# A nanobody against Immunity protein 50

The target is Immunity protein 50, from Bacillaceae: MINNIDLITAKTGRFSLGDFKYIVGFFLSFQIELSEKTSLLDIDYIYEVDNNQYIIRLRFYHPEDINFESGGPYHQINFTIDDIRDCGWEDKNYKVFDYEDETLRFYCTQIEVISVKETVYII

The starting nanobody, numbered sequentially along its chain, is: QVQLQESGGGLVQPGGSLRLSCAASGSVSNIYSMGWYRQTPGNQRELVATITSDGKIDYADSLKGRFTISRENAENTVYLQMNSLKPEDTAIYYCKYVLLLGEFEAYDYWGQGTQVTVSS

This is the structural model for those sequences.
Amino acid sequence: MINNIDLITAKTGRFSLGDFKYIVGFFLSFQIELSEKTSLLDIDYIYEVDNNQYIIRLRFYHPEDINFESGGPYHQINFTIDDIRDCGWEDKNYKVFDYEDETLRFYCTQIEVISVKETVYII
Amino acid sequence: QVQLQESGGGLVQPGGSLRLSCAASGSVSNIYSMGWYRQTPGNQRELVATITSDGKIDYADSLKGRFTISRENAENTVYLQMNSLKPEDTAIYYCKYVLLLGEFEAYDYWGQGTQVTVSS
């Protein structure tokens, strides 16, 4: 389950992985909160619905095995998420990847919507 | 096919209380969240409160402590208890359900709204 999907639907009326079209930011960080170490991957996406564009920041908790192959001045994504909680892997709940070319692939424990902003993005 | 019906709005004196309810008609499955928003003329709808299907509750900071959201799982009904009402709480109150279609696809549905008027 992705946390805070309401932030997206409140602006667009729907949420769908297929509406995420491009990656425009990729931020890996390591934090200490209350003496607990946490790794975060924040990805900024261009999200398109009905001729409107939004920048959406998704936060992925404890990312592992990150593979990201970029090239050129923009990065189109065929974004999907598999729920792998039943696969018996400790601390890996989701596989996040580009299903066509796997130019992006990583695992994480939790996914959260951090922000949604209107934008214009031209490629 | 999902239709939402609000009830419980009306006119109330300052300091009074109202309880809003919202029920879904038709077949409703895979609810992600239910919530309340409010709107005054010329302004955008603003969040009042939400409750997710797993029980996570969020309130607008300014309304915390005066308003309480709750749900009745058996009938897919959401309530908003509004206490210590002030004239600035005057607005149209809308319920919203967010329904999942599959694990990573969701749509929101809105009620028609119910007027709450707090007069001095």
């Amino acid at each position: 389950m992705i946390n805070n999907i309401d932030l997206i639907t409140a602006k667009t009326g729907r949420f769908s992985l297929g509406d995420f079209k491009y990656i425009v930011g990729f931020f890996l960080s390591f934090q200490i909160e209350l003496s607990e170490k946490t790794s975060l991957l924040d990805i900024d996406y261009i999200y398109e619905v009905d001729n409107n564009q939004y920048i959406i920041r998704l936060r992925f908790y404890h990312p592992e095995d990150i593979n990201f192959e970029s090239g050129g001045p923009y990065h189109q994504i065929n974004f999907t998420i598999d729920d792998i909680r039943d696969c018996g892997w400790e601390d890996k709940n989701y596989k996040v990847f580009d299903y066509e070319d796997e130019t992006l692939r990583f695992y994480c424990t939790q996914i959260e919507v951090i922000s949604v902003k209107e934008t214009v993005y031209i490629i | 096919q999902v239709q939402l019906q609000e009830s419980g709005g009306g006119l109330v004196q300052p300091g009074g209380s109202l309880r809003l309810s919202c029920a879904a008609s038709g077949s409703v499955s895979n609810i992600y969240s239910m919530g309340w928003y409010r709107q005054t003329p010329g302004n955008q709808r603003e969040l009042v409160a939400t409750i997710t299907s797993d029980g996570k509750i969020d309130y607008a900071d300014s309304l915390k402590g005066r308003f309480t959201i709750s749900r009745e799982n058996a009938e897919n009904t959401v309530y908003l208890q509004m206490n210590s009402l002030k004239p600035e709480d005057t607005a149209i109150y809308y319920c919203k359900y967010v329904l999942l279609l599959g694990e990573f696809e969701a749509y929101d549905y809105w009620g028609q709204g119910t007027q709450v008027t707090v007069s001095s």

Every structure and effect on binding described here is a computed prediction, at best a reasonable guess, and none has been measured.

## CDR1, CDR3 and the target's N-terminal region

The first design makes the substitution A106W in CDR3, and predicted affinity decreases. A106 forms a backbone-to-backbone hydrogen bond with target F15, whereas the tryptophan variant cannot be placed reliably on the target. A bulky indole may keep the two backbones from approaching. The starting nanobody remains the parent sequence, the best design so far and the basis of the next.

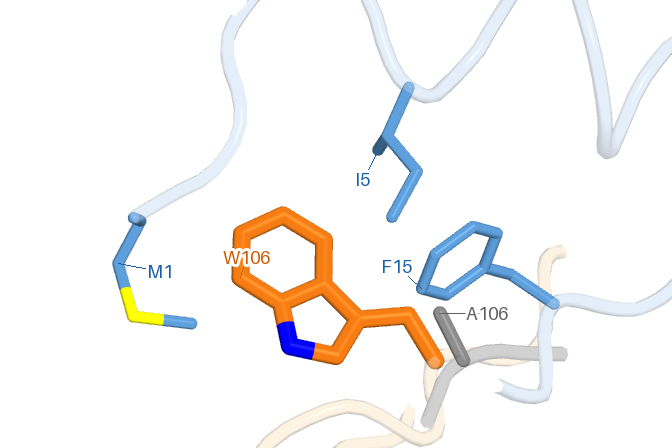
A106W near target M1, I5 and F15, with the old side chain gray, the new one orange and target residues blue. Each close-up shows one of several predicted models, with close polar atoms joined by dashes; the discussion ignores those that don't recur across predictions.

Combining Y32W in CDR1 with V98Y in CDR3 is predicted to be deleterious. In the parent sequence, Y32 rests against target M1, I5 and D6 and hydrogen-bonds to the backbone of I2, N4 and I5, while binder V98 only grazes target D6 and T9. The variant's binding mode is uncertain. Both side chains grow, but this design cannot separate their effects.

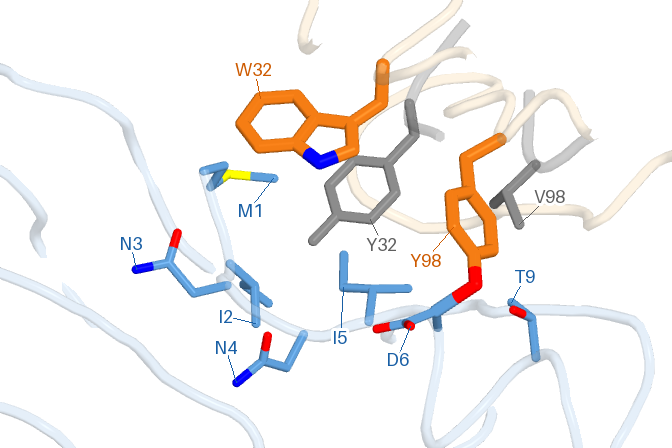
Y32W and V98Y with target M1 through D6 and T9.

The pair Y32L and E105Y gives a predicted loss. Leucine has no hydroxyl to offer the target backbone, and tyrosine replaces a CDR3 glutamate that lies against target S16. No dependable arrangement emerges for the complex, and either change could be responsible.

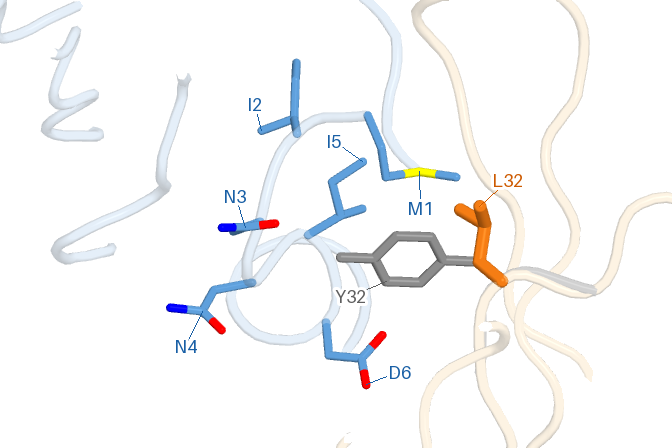
Y32L overlaid on the parent's pose, beside target M1 through D6.

With V98Y alone, predicted binding is weaker. Valine's light contact with target D6 and T9 gives way to an unresolved interface. The space beside this target helix may be too small for a ring, so a light contact need not mean that there is a cavity to fill.

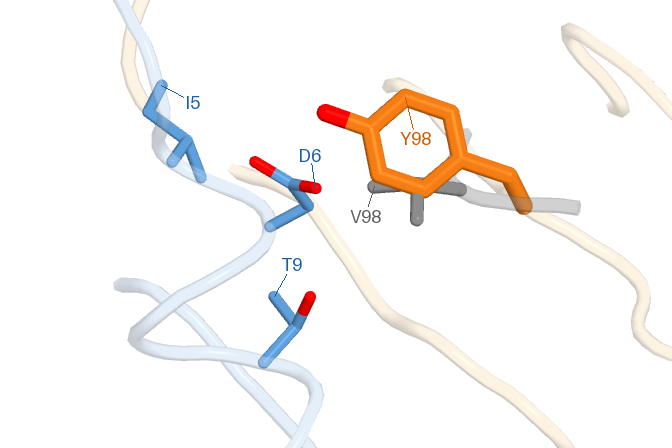
V98Y beside target I5, D6 and T9.

## The CDR3 loop and the flanking CDRs

G102A, in CDR3, is predicted to be beneficial. Neither glycine nor alanine makes a lasting contact with the target, and binder E105 even loses its contact with target S16, so the contacts do not explain the gain. Alanine allows fewer backbone conformations and may steady the loop. G102A joins the parent sequence.

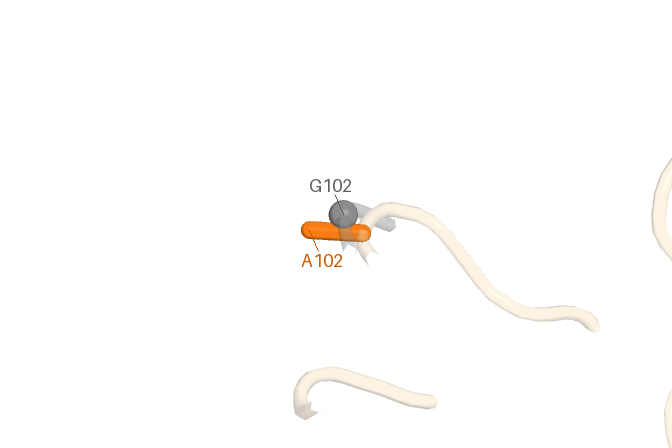
G102A, with no target residue near enough to be drawn.

When Y32L is paired with Y107R, predicted affinity decreases. L32 still touches target I5 but loses M1 and the hydrogen bonds to the target backbone. Y107 lies against target R14, whereas R107 only brushes G13 and R14, bringing like charges together. Elsewhere, binder S33 loses its hydrogen bond to target D6, and packing against target T9 passes from binder D108 to V98. Both substituted sites lose contact, so neither can take the blame alone.

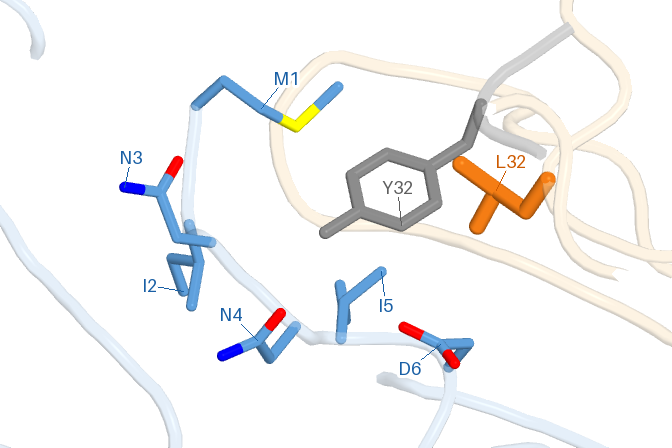
Y32L beside target M1 through D6.

F104T produces a large predicted loss. F104 sits among target I2, L17, I81 and Y94, a hydrophobic patch assembled from distant parts of the chain. The threonine variant has no well-defined position on the target. Its short, polar side chain probably cannot cover the surface that the phenyl ring buries.

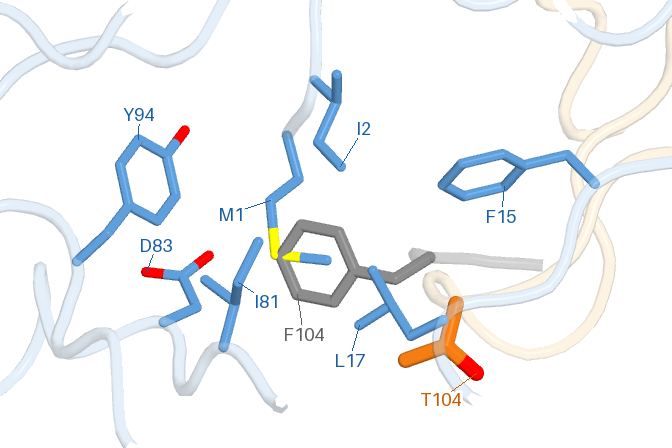
F104T with target residues including I2, L17, I81 and Y94.

In CDR2, D58N is predicted to be neutral. Neither residue engages the target consistently, which may be why removing the charge matters little. The parent sequence keeps D58.

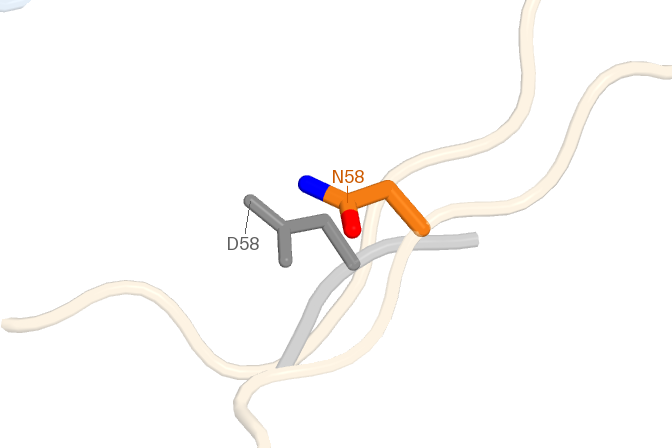
D58N, with no target residue within drawing distance.

K56R together with E103Y makes predicted binding much weaker. Binder K56 has only a glancing contact with target N4 in this parent. Binder E103 forms a salt bridge with target R85 while lying against the like-charged D83. The variant cannot be placed with confidence. Loss of the salt bridge is a plausible cause, but E103Y is not tested alone.

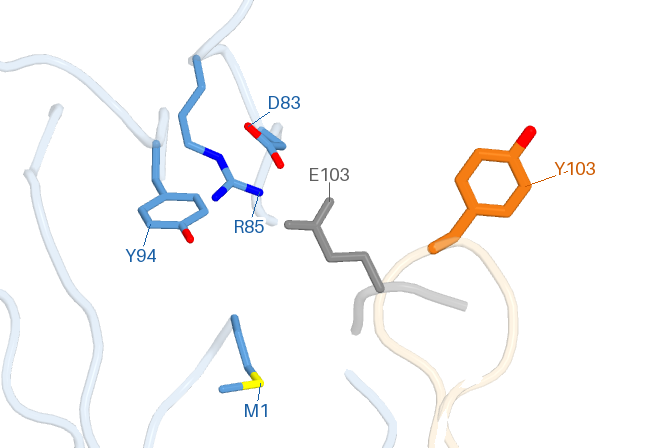
E103Y overlaid on the parent's pose, with target M1, D83, R85 and Y94.

## The hydrophobic patch and the surface around target T9

The next design carries F104Y and D108L, and predicted affinity increases. Y104 keeps target I2, L17 and I81 and adds a backbone-to-backbone hydrogen bond with L17, but loses Y94. L108 gives up aspartate's hydrogen bond to target T9, while retaining the packing against T9 and G13 and the backbone hydrogen bond with G13. Binder V98 now meets target T9, and binder E103 no longer rests against target D83. Both substitutions enter the parent sequence, although this design alone cannot say which helps.

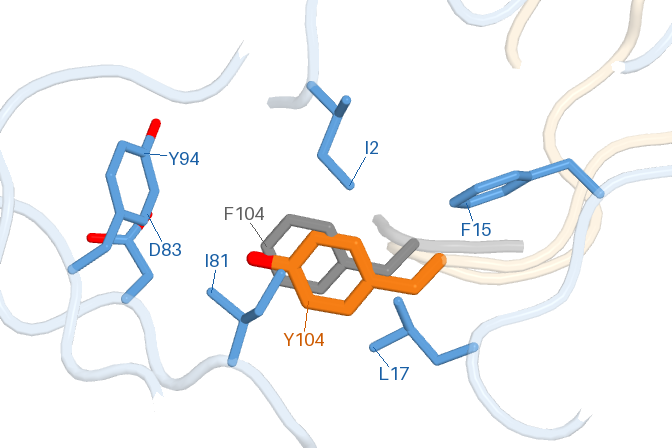
F104Y among target I2, F15, L17, I81, D83 and Y94.

The reversion Y104F brings a further predicted gain and is carried forward. F104 recovers target Y94 as the backbone bond to L17 disappears, and binder E103 again meets target D83. The patch seems to prefer a plain ring, perhaps because a hydroxyl is costly to bury there.

This design differs from the G102A parent only by D108L, so the earlier gain can now be credited to leucine. Its nonpolar side chain may suit the methyl group of target T9 better than a carboxylate does. A favorable pair can thus conceal an unfavorable member.

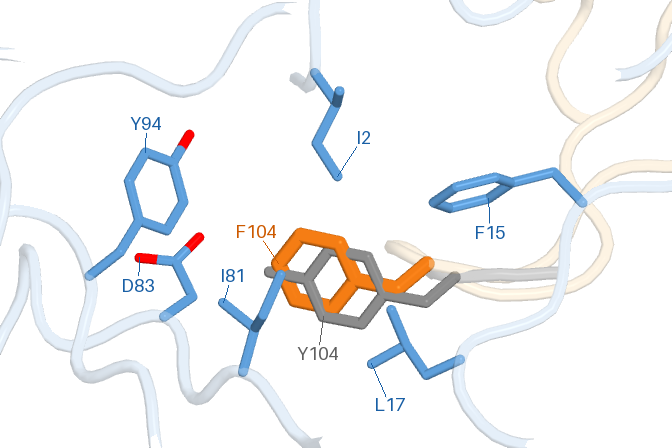
Y104F among target I2, F15, L17, I81, D83 and Y94.

## The CDR1 and CDR2 side

Y32R with T52A is predicted to be strongly deleterious. In the parent sequence, Y32 holds its packing and hydrogen bonds at the target's N-terminus, while T52 in CDR2 only skims target D6. The variant's interface is too uncertain for new contacts to be assigned.

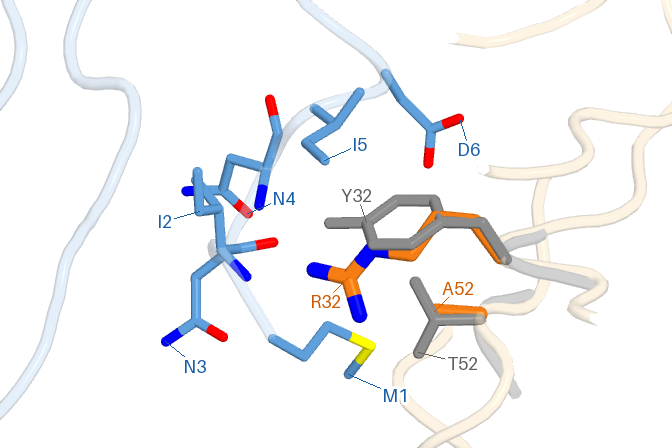
Y32R and T52A overlaid on the parent's pose, with target M1 through D6.

With Y32R alone, predicted affinity decreases sharply, so this substitution is enough for a large loss without T52A. Again no reliable binding mode is found. Arginine can donate hydrogen bonds, but its flexible, charged side chain probably cannot reproduce the fit of tyrosine against target M1, I5 and D6. A need for both the ring and its hydroxyl would also agree with the designs containing leucine or tryptophan here.

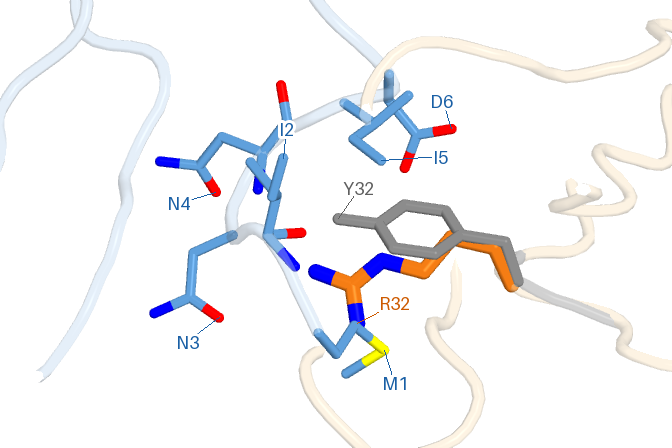
Y32R overlaid on the parent's pose, with target M1 through D6.

Repeating D58N in the current parent sequence leaves predicted affinity about the same. Position 58 still has no stable contact with the target, before or after the change, and the substitution is not kept.

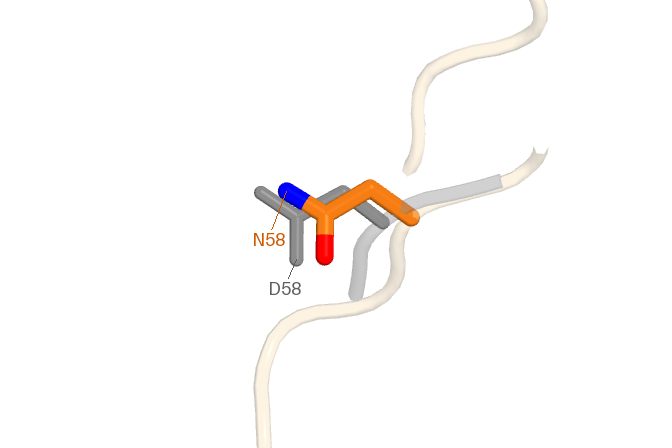
D58N, with no target residue close enough to appear.

## CDR3 beside target R14

Y107E is predicted to be neutral. Tyrosine's packing against target R14 gives way to faint contacts with G13 and R14. Attraction between glutamate and arginine might offset the lost packing, although no salt bridge is modelled. The parent sequence retains Y107.

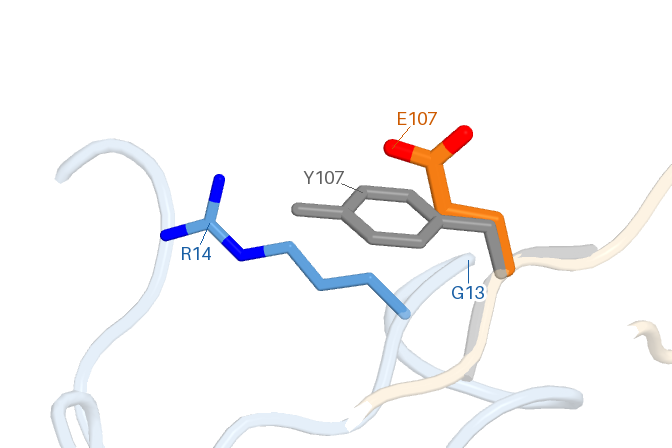
Y107E beside target G13 and R14.

At the same position, Y107G causes a large predicted loss. The side chain that meets target R14 is gone, and the nanobody's placement becomes uncertain. Since glutamate is tolerated, the missing ring is an insufficient explanation. Binder A106 and L108, on either side, form backbone hydrogen bonds with target F15 and G13, and glycine may make this stretch too flexible to hold them.

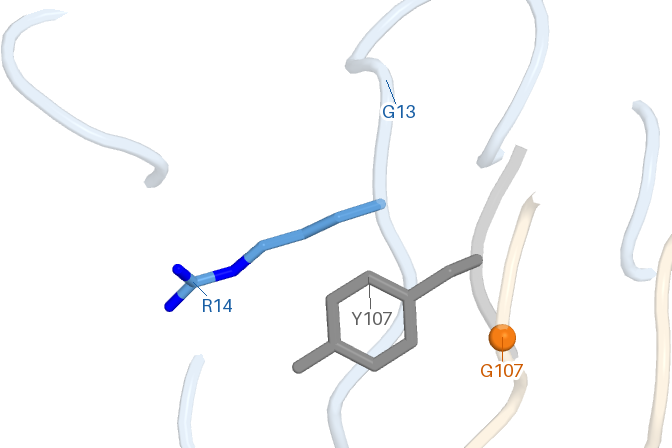
Y107G beside target G13 and R14.

## The interface as a whole

The best design carries G102A and D108L. Its modelled interface is confident, and its predicted binding is much stronger than that of the starting nanobody.

Its sequence is: QVQLQESGGGLVQPGGSLRLSCAASGSVSNIYSMGWYRQTPGNQRELVATITSDGKIDYADSLKGRFTISRENAENTVYLQMNSLKPEDTAIYYCKYVLLLAEFEAYLYWGQGTQVTVSS

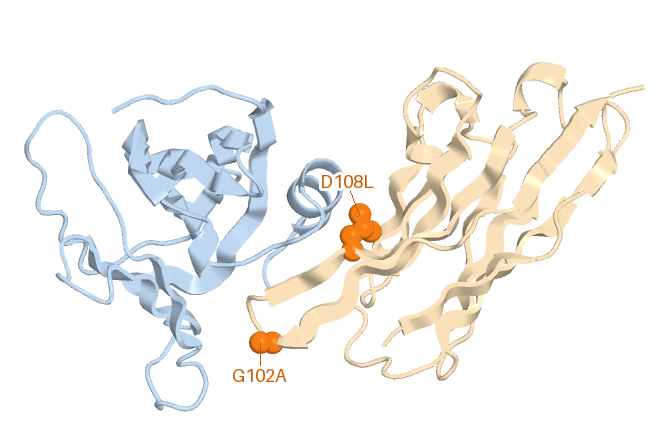
The whole final complex, with the target pale blue, the binder pale orange and the side chains that differ from the start as orange spheres.

The predictions favor two aromatic anchors on the binder. Position 32 calls for tyrosine, which both packs against the target's N-terminus and hydrogen-bonds to its backbone. Position 104 calls for phenylalanine, which covers target I2, L17, I81 and Y94. They also favor a CDR3 backbone paired with target F15 and G13, with a small alanine at 106, tyrosine or glutamate at 107, and leucine over aspartate at 108. Alanine is preferred to glycine at 102, despite making no steady contact.

Polar contacts surround these anchors in the model: binder S33 and K96 with target D6, binder K56 with target N4, and binder E103 with target R85. They seem worth preserving, though none is tested in isolation. The predictions disfavor bulky rings at 98 and 106, and above all arginine at 32, threonine at 104, glycine at 107 and the combination of K56R with E103Y.